Mutations in a minibinder against a Camelimonas DUF6378 domain-containing protein

The binder covers a mostly helical surface of the DUF6378 domain-containing protein from Camelimonas, where alanines and larger aliphatic side chains lie alongside arginines and a tyrosine-bearing loop.

Target sequence: MTHPVRSILDHCAAIVDQRGQPYGGIEDSFARAATIAGALIGKALDPADVALVLHAVKLARLAGNPGHADSYDDGINYLAFARHLRGVPAPTVKTYDPIRTPIPI

Starting design, 93 residues: GEESEEERKDRRLVALAFKAKRKILEILAKKFPGMSDEEATGKFLDDPDDIIEEAVAQVEKEEPEQRGDVRFVVTVVMQVLLALMLAAQAAAQ

Predicted starting complex, target first:
Amino acid sequence: MTHPVRSILDHCAAIVDQRGQPYGGIEDSFARAATIAGALIGKALDPADVALVLHAVKLARLAGNPGHADSYDDGINYLAFARHLRGVPAPTVKTYDPIRTPIPI
Amino acid sequence: GEESEEERKDRRLVALAFKAKRKILEILAKKFPGMSDEEATGKFLDDPDDIIEEAVAQVEKEEPEQRGDVRFVVTVVMQVLLALMLAAQAAAQ
């Protein structure tokens, strides 16, 4: 049986696969969004900053409505987009040693 | 130097964004007259789709040649306005 948290992450990945990107992909869409947002606030933004702002907006929605499932899923995906757009590489997966590498709380 | 095609596209999207901002603010003023900033922020968070759809319809009507870009631009502008309102709200506390 898949742990319920794993099922949530699988659902988030499916949303990414299903959601269209209007300018040919995530990178181009967030670059356009950063241009627009930067002009509106009068300060240059990079695409990862936009993704972080969208993540923060979803957290604000959850503060007012903790039962809004879509905001959890979108929040997870915006943070993943922010990491990707920043260029922070995925870590190499290793075999876990439970004594030395416990799961963080 | 001469403006590239990408720079021209960006300039058009920015102009469209300022139009979208004006439309969104007009829609909010009509829907929520006299509402406090906290109440208006709550309405954005709970049900942004009605505001987005109305703004999209109004901007598409005025900018028919840019129709393919309008929904994306309105959506980005909505998120920026919401983020600014949330930041202002946090600073007031």
């Amino acid at each position: 049986m898949t742990h319920p948290v794993r099922s949530i992450l699988d659902h988030c990945a499916a949303i990414v696969d299903q959601r269209g990107q209007p300018y040919g992909g995530i990178e181009d869409s967030f670059a356009r969004a950063a241009t627009i947002a930067g002009a509106l606030i009068g300060k240059a933004l990079d695409p990862a900053d936009v993704a972080l702002v969208l993540h923060a907006v979803k957290l604000a929605r959850l503060a007012g409505n903790p039962g809004h499932a879509d905001s959890y899923d979108d929040g997870i995906n915006y943070l993943a987009f922010a990491r990707h757009l920043r260029g922070v590489p995925a870590p190499t997966v290793k075999t876990y040693d439970p004594i030395r590498t416990p799961i963080p709380i | 130097g001469e403006e590239s095609e990408e720079e021209r596209k960006d300039r058009r999207l920015v102009a469209l964004a300022f139009k979208a901002k004006r439309k969104i603010l007009e829609i909010l003023a009509k829907k929520f007259p006299g509402m406090s900033d906290e109440e208006a922020t709550g309405k954005f968070l709970d049900d942004p789709d009605d505001i987005i759809e109305e703004a999209v319809a109004q901007v598409e009507k005025e900018e028919p040649e840019q129709r393919g870009d309008v929904r994306f631009v309105v959506t980005v502008v909505m998120q920026v306005l919401l983020a600014l309102m949330l930041a202002a709200q946090a600073a007031a506390q």

Binder helix 1 runs along target R32 to L40, and helix 2 meets target R61. Helix 4 extends from target P22 and Y23 across I36 and L40 to V57 and A60. All structures, and all effects of mutations on binding, are computed rather than measured. Each variant mutates the running best, initially the starting design, and is compared with it.

1. D10E changes a helix 1 residue that forms a salt bridge with target R32 and touches T35. In helix 4, V76I and V80A change valines lying on target A33/I36 and A37/L40, respectively. The calculation disfavors the variant. Binder E10 and I76 keep their partners, but A80 only grazes target L40, so lost hydrophobic packing is the likely cost.

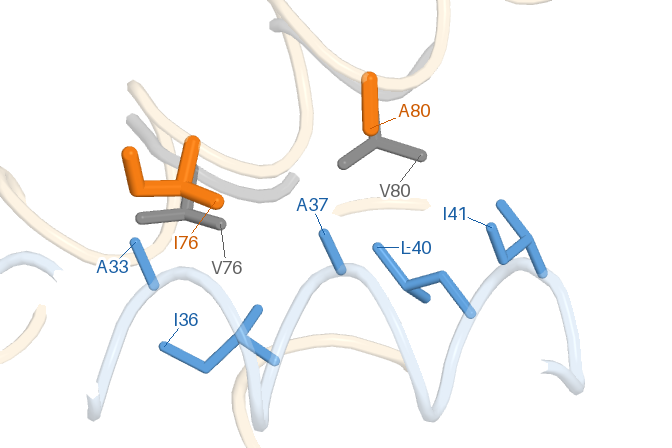
V76I and V80A (old side chains gray, new orange) with target A33, I36, A37, L40 and I41 (blue). Only one of the repeated predictions is pictured each time, with dashes for its possible hydrogen bonds; the text goes by what most predictions agree on, which may be fewer bonds.

2. L45W, F72L and L82R replace residues contacting, respectively, target R61, a pocket formed by target P22, Y23, S29, R32, A33 and I36, and target V57. This combination is strongly disfavored. The binder cannot be placed reliably, leaving no contacts from which to assign a cause.

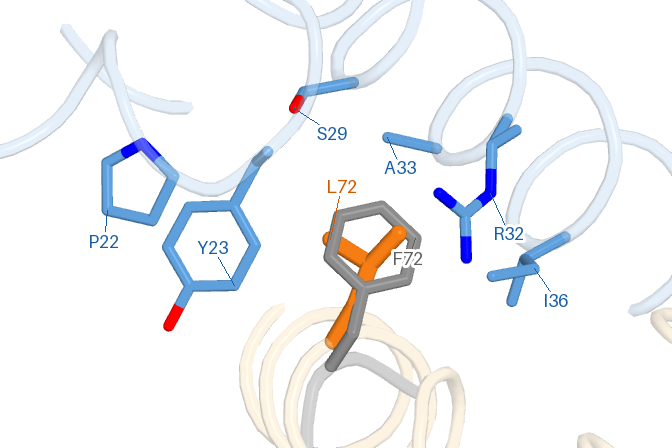
F72L with target P22, Y23, S29, R32, A33 and I36.

3. K9E reverses a charge beside target R32, and V76I enlarges the residue on target A33 and I36. The variant is favored and becomes the running best. Binder E9 forms a salt bridge with target R32, I76 keeps its partners, and binder A17 and P48 reach target I36 and R61, respectively. Charge pairing or fuller packing may help, but neither mutation is tested alone.

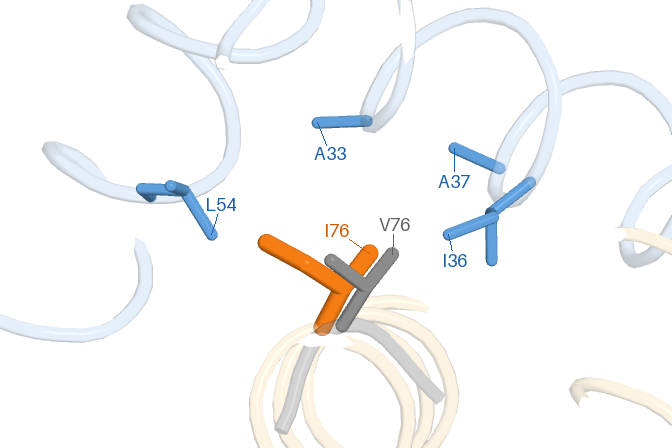
V76I with target A33, I36, A37 and L54.

4. L13E, V77P and Q79E alter residues resting on target R32, L40 and L54, respectively. The calculation strongly disfavors them. Binder E13 takes over the salt bridge from E9, P77 shifts to target A33 and I36, and E79 makes only marginal contact. Proline may distort helix 4, and a carboxylate probably suits the nonpolar surface poorly.

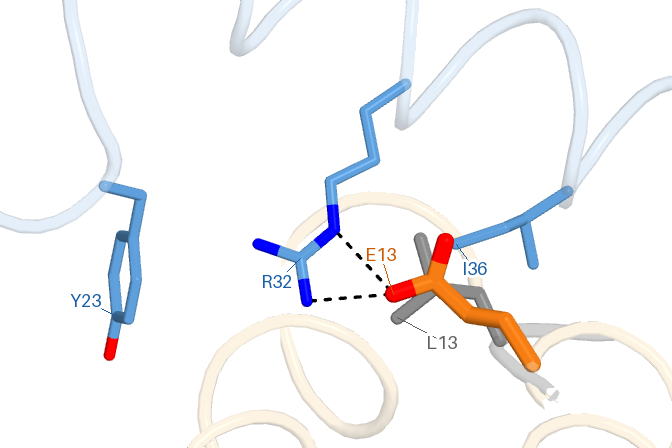
L13E with target Y23, R32 and I36.

5. V73A shortens a residue grazing target I36, while I76L reshapes the one on target A33 and I36. The pair is disfavored. Binder A73 has no persistent contact, L76 keeps its partners, and F72 loses target S29, suggesting a looser fit of helix 4.

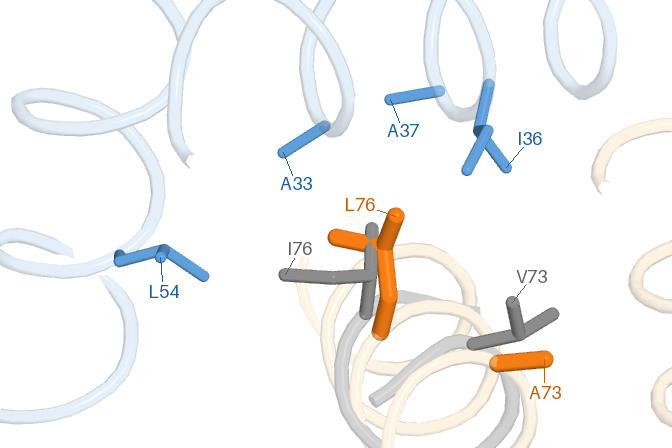
I76L and V73A with target A33, I36, A37 and L54.

6. F18M changes the residue on target A39 and L40. In helix 2, K43E alters a residue without lasting target contact, and D46Q one that now only brushes target R61. Favored by the calculation, this variant becomes the running best. Binder M18 keeps its partners and E43 stays unengaged, while Q46 makes backbone-mediated hydrogen bonds with target R61 and lies against R61 and G64. These contacts plausibly contribute, although the mutations are not separated.

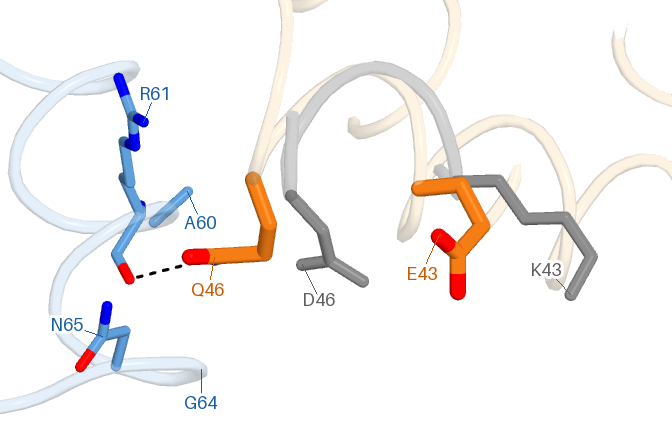
D46Q and K43E with target A60, R61, G64 and N65.

7. M18W, D69M and L86M replace residues that respectively cover target A39/L40, hydrogen-bond to target Y23 and skim target A60. The calculation shows no clear preference, and the running best stands. Binder W18 retains only target L40, M69 touches target Y23 without the hydrogen bond, and M86 settles on target A60. Small gains and losses may cancel.

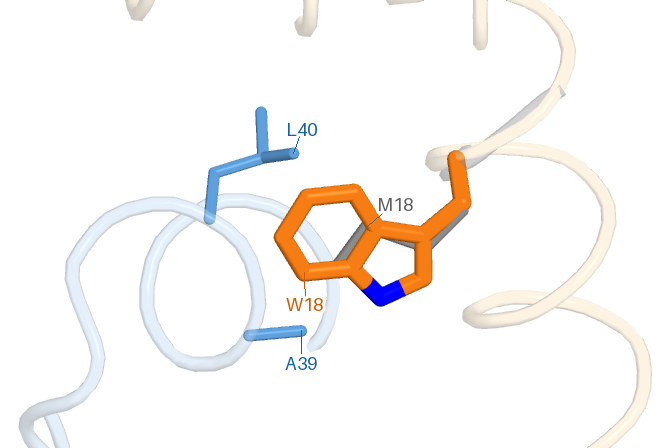
M18W with target A39 and L40.

8. D10L and V73L change residues on target T35 and I36, respectively, and L86V one grazing target A60. The result is strongly disfavored. Each new side chain meets the same partner, so local contacts explain little. Binder A17, K21 and D69 lose packing, which may reflect a shifted fit.

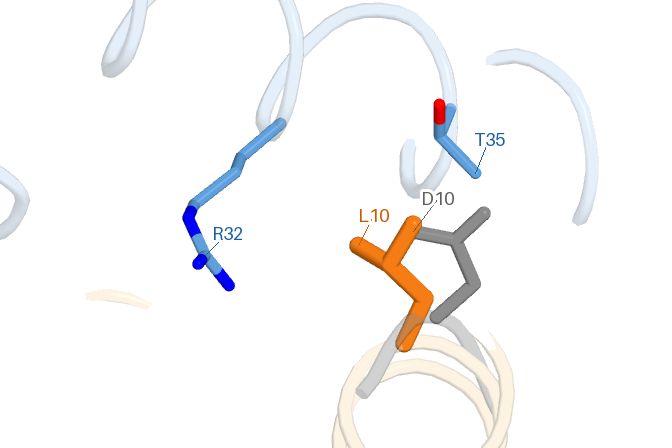
D10L with target R32 and T35.

9. E9R replaces the salt-bridge partner of target R32, and M18R the residue on target A39 and L40. The outcome is essentially neutral, and neither is kept. Binder R9 lies against target R32 despite their like charges, and R18 merely brushes target A39. Both positions appear tolerant.

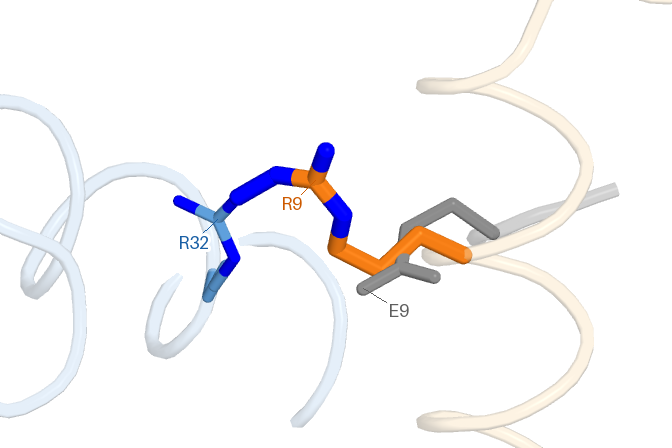
E9R with target R32.

10. E9D and L13Y alter residues contacting target R32, while Q46Y replaces the glutamine on target R61 and G64. The calculation disfavors the set. Binder D9 loses the salt bridge, Y13 hydrogen-bonds to target R32, and Y46 moves to target N65. Losing the hydrogen bonds to target R61 is a plausible cost.

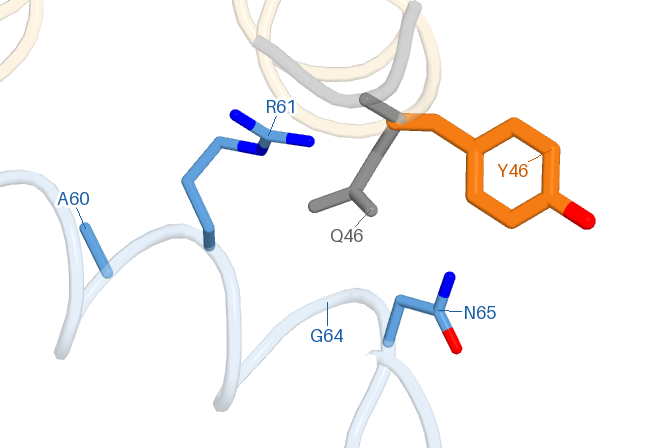
Q46Y with target A60, R61, G64 and N65.

11. F72I, Q79L and A83V change helix 4 residues that respectively fill the pocket beside target Y23, touch target L54 and skim target V53/V57. The variant is strongly disfavored, and no dependable binding arrangement emerges. Loss of the pocket's aromatic ring, shared with variant 2, is a possible cause.

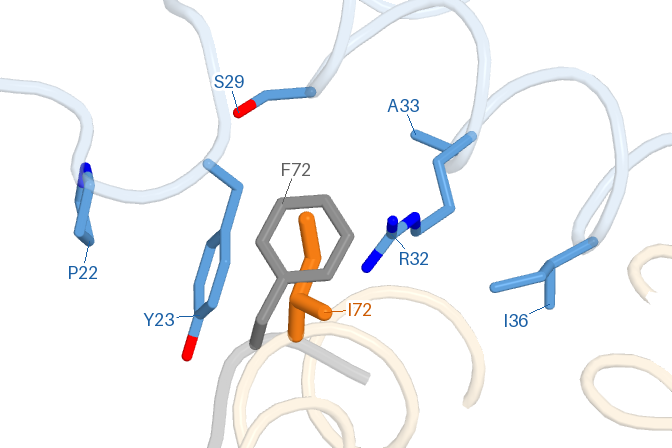
F72I with target P22, Y23, S29, R32, A33 and I36.

12. E9A and L13F replace the glutamate and leucine contacting target R32. They are neither favored nor disfavored, and are not carried forward. Binder A9 has little contact, whereas F13 spans target Y23, R32 and I36. Wider packing may offset the missing salt bridge, or that bridge may matter little.

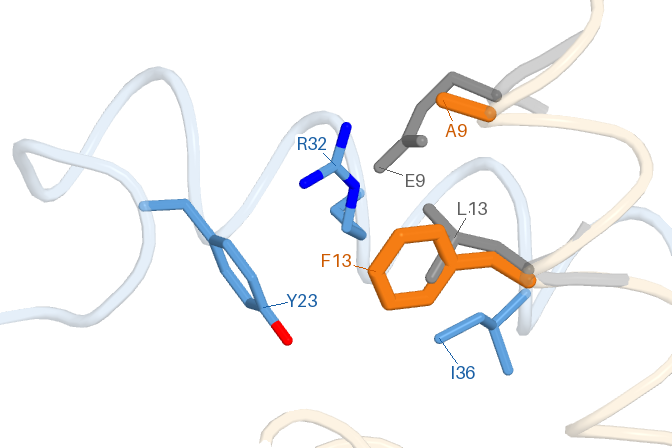
L13F and E9A with target Y23, R32 and I36.

13. L13I, V14I and L45A alter residues on target R32, A39 and A60/R61, respectively. This variant is disfavored. Binder I13 adds target I36 and I14 adds target T35, but A45 scarcely reaches target R61, and binder Q46 loses its hydrogen bond to that arginine's backbone. Loosening helix 2 probably outweighs the additions.

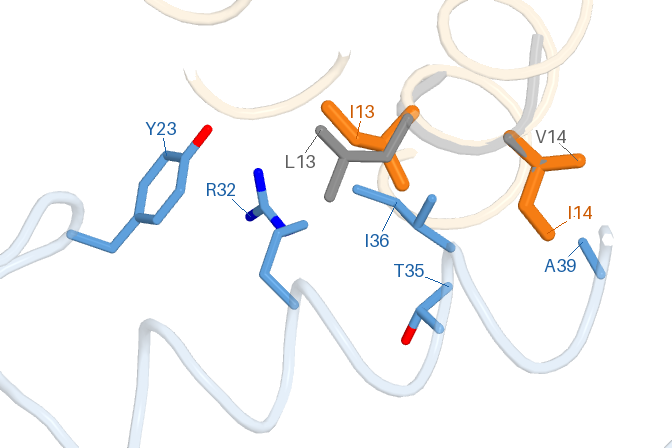
L13I and V14I with target Y23, R32, T35, I36 and A39.

14. D47N changes a loop residue grazing target R61, and L82R the leucine on target V57. The calculation strongly disfavors the pair. Binder N47 has no lasting contact, R82 comes close to target R61, and binder L45 loses its packing. Repulsion between the arginines, replacing a hydrophobic contact, is the likely problem.

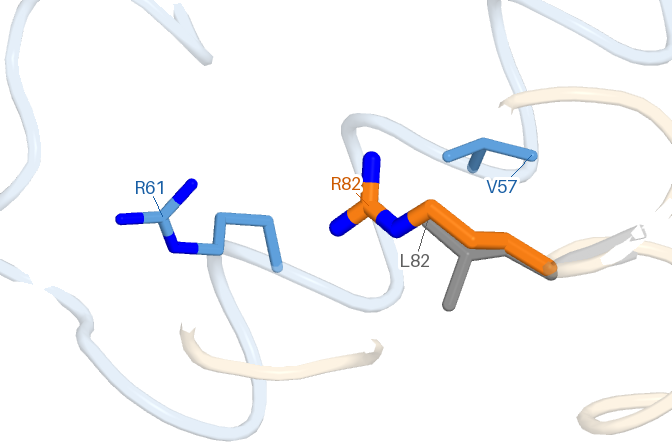
L82R with target V57 and R61.

15. V14T, Q46D and F72L replace residues on target A39, on target R61/G64 and in the pocket beside target Y23, respectively. Together they are strongly disfavored. Binder T14 keeps its partner, but D46 and L72 retain only glancing contacts, and D69 leaves target Y23 for R32. Leucine seems unable to fill the pocket, and helix 2 probably suffers too.

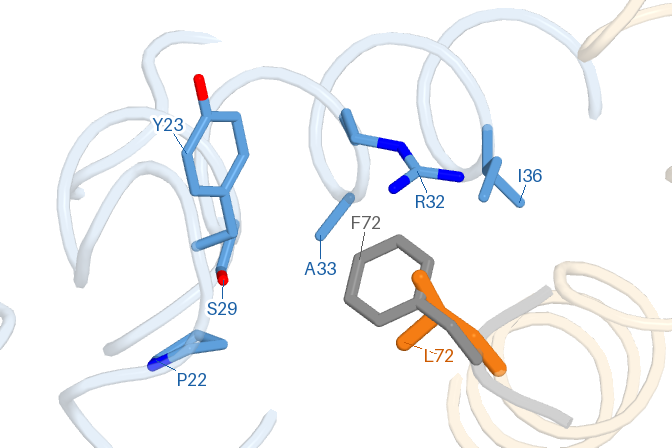
F72L with target P22, Y23, S29, R32, A33 and I36.

16. L45F enlarges the residue on target A60 and R61, and F72Y adds a hydroxyl to the ring in the pocket. The variant is disfavored by a wide margin. Binder F45 gains target V57, while Q46 loses a backbone hydrogen bond. Binder Y72 hydrogen-bonds to the backbone of target S29 and A33 but nestles only against P22 and Y23. The polar contacts may not repay the lost packing, though either mutation could be responsible.

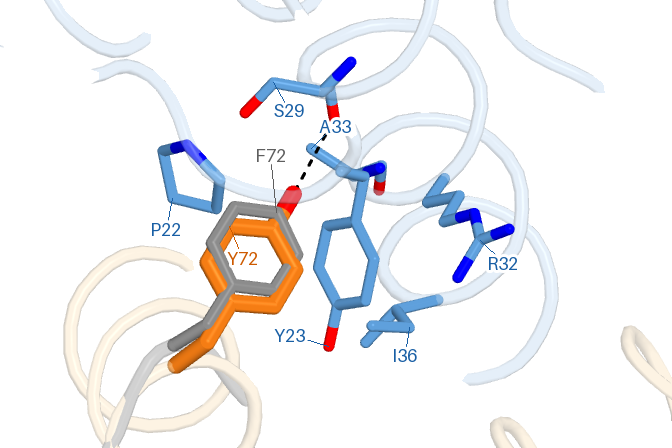
F72Y with target P22, Y23, S29, R32, A33 and I36.

17. K21F changes a helix 1 residue on target L40, and A83G a helix 4 residue skimming target V53 and V57. The calculation strongly disfavors this variant. Contacts change too little to explain it: binder F21 stays on target L40, G83 grazes target V57, and V80 loses target I41. Glycine may destabilize the helix.

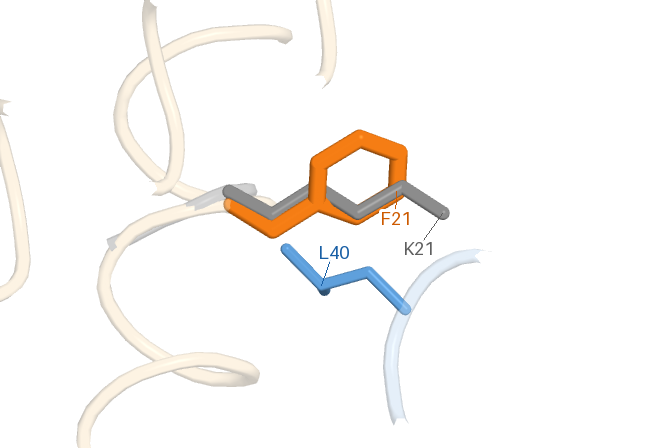
K21F with target L40.

18. L13I, M18R and Q46F alter residues on target R32, A39/L40 and R61/G64, respectively. The combination is disfavored. Binder I13 adds target I36, R18 largely disengages, and F46 touches only target G64. Since M18R is tolerated in variant 9, the lost hydrogen bonds to target R61 are a likelier cause.

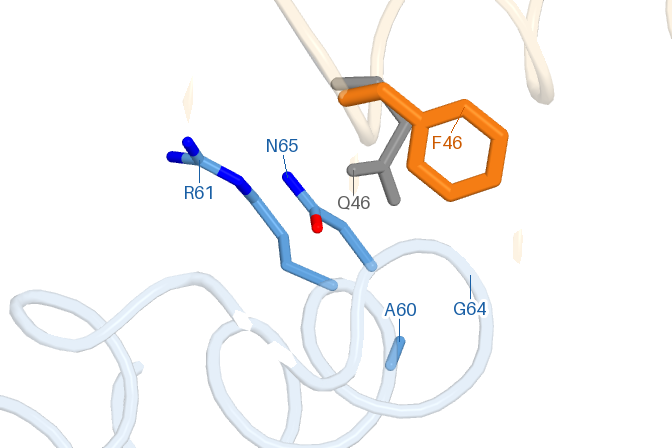
Q46F with target A60, R61, G64 and N65.

The overall best is variant 6, carrying K9E, F18M, K43E, D46Q and V76I. It is favored over the starting design, and its interface is predicted with confidence.

Final sequence: GEESEEEREDRRLVALAMKAKRKILEILAKKFPGMSDEEATGEFLQDPDDIIEEAVAQVEKEEPEQRGDVRFVVTIVMQVLLALMLAAQAAAQ

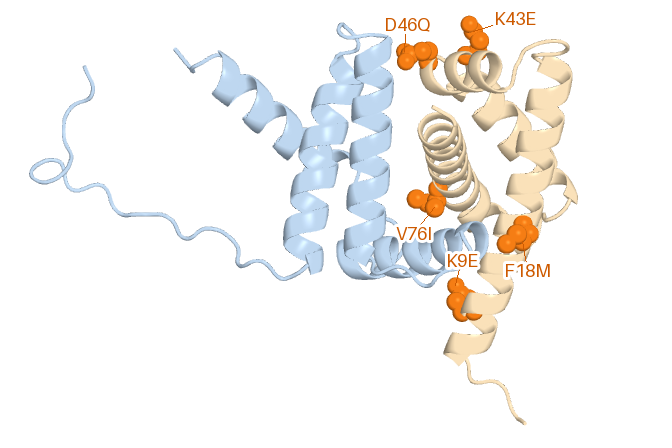
The final complex, with the target pale blue, the binder pale orange and side chains that differ from the start as orange spheres.

Against this target, the predictions favor a largely hydrophobic helix 4. Binder F72 fills the pocket beside target Y23, and aliphatic residues at 76, 77, 80, 82 and 84 cover the surface around target I36, L40, I41 and V57. On helix 2, they favor leucine at 45 and glutamine at 46, which hold target R61 through packing and hydrogen bonds. Helix 1 positions 9 and 18 accept varied side chains, and the salt bridge to target R32 appears dispensable.

Because mutations come in groups, individual cautions are inferences. The predictions argue against leucine, isoleucine or tyrosine at binder position 72, aromatic residues or aspartate at 46, alanine at 45 or 80, arginine at 82, and proline or glycine within helix 4.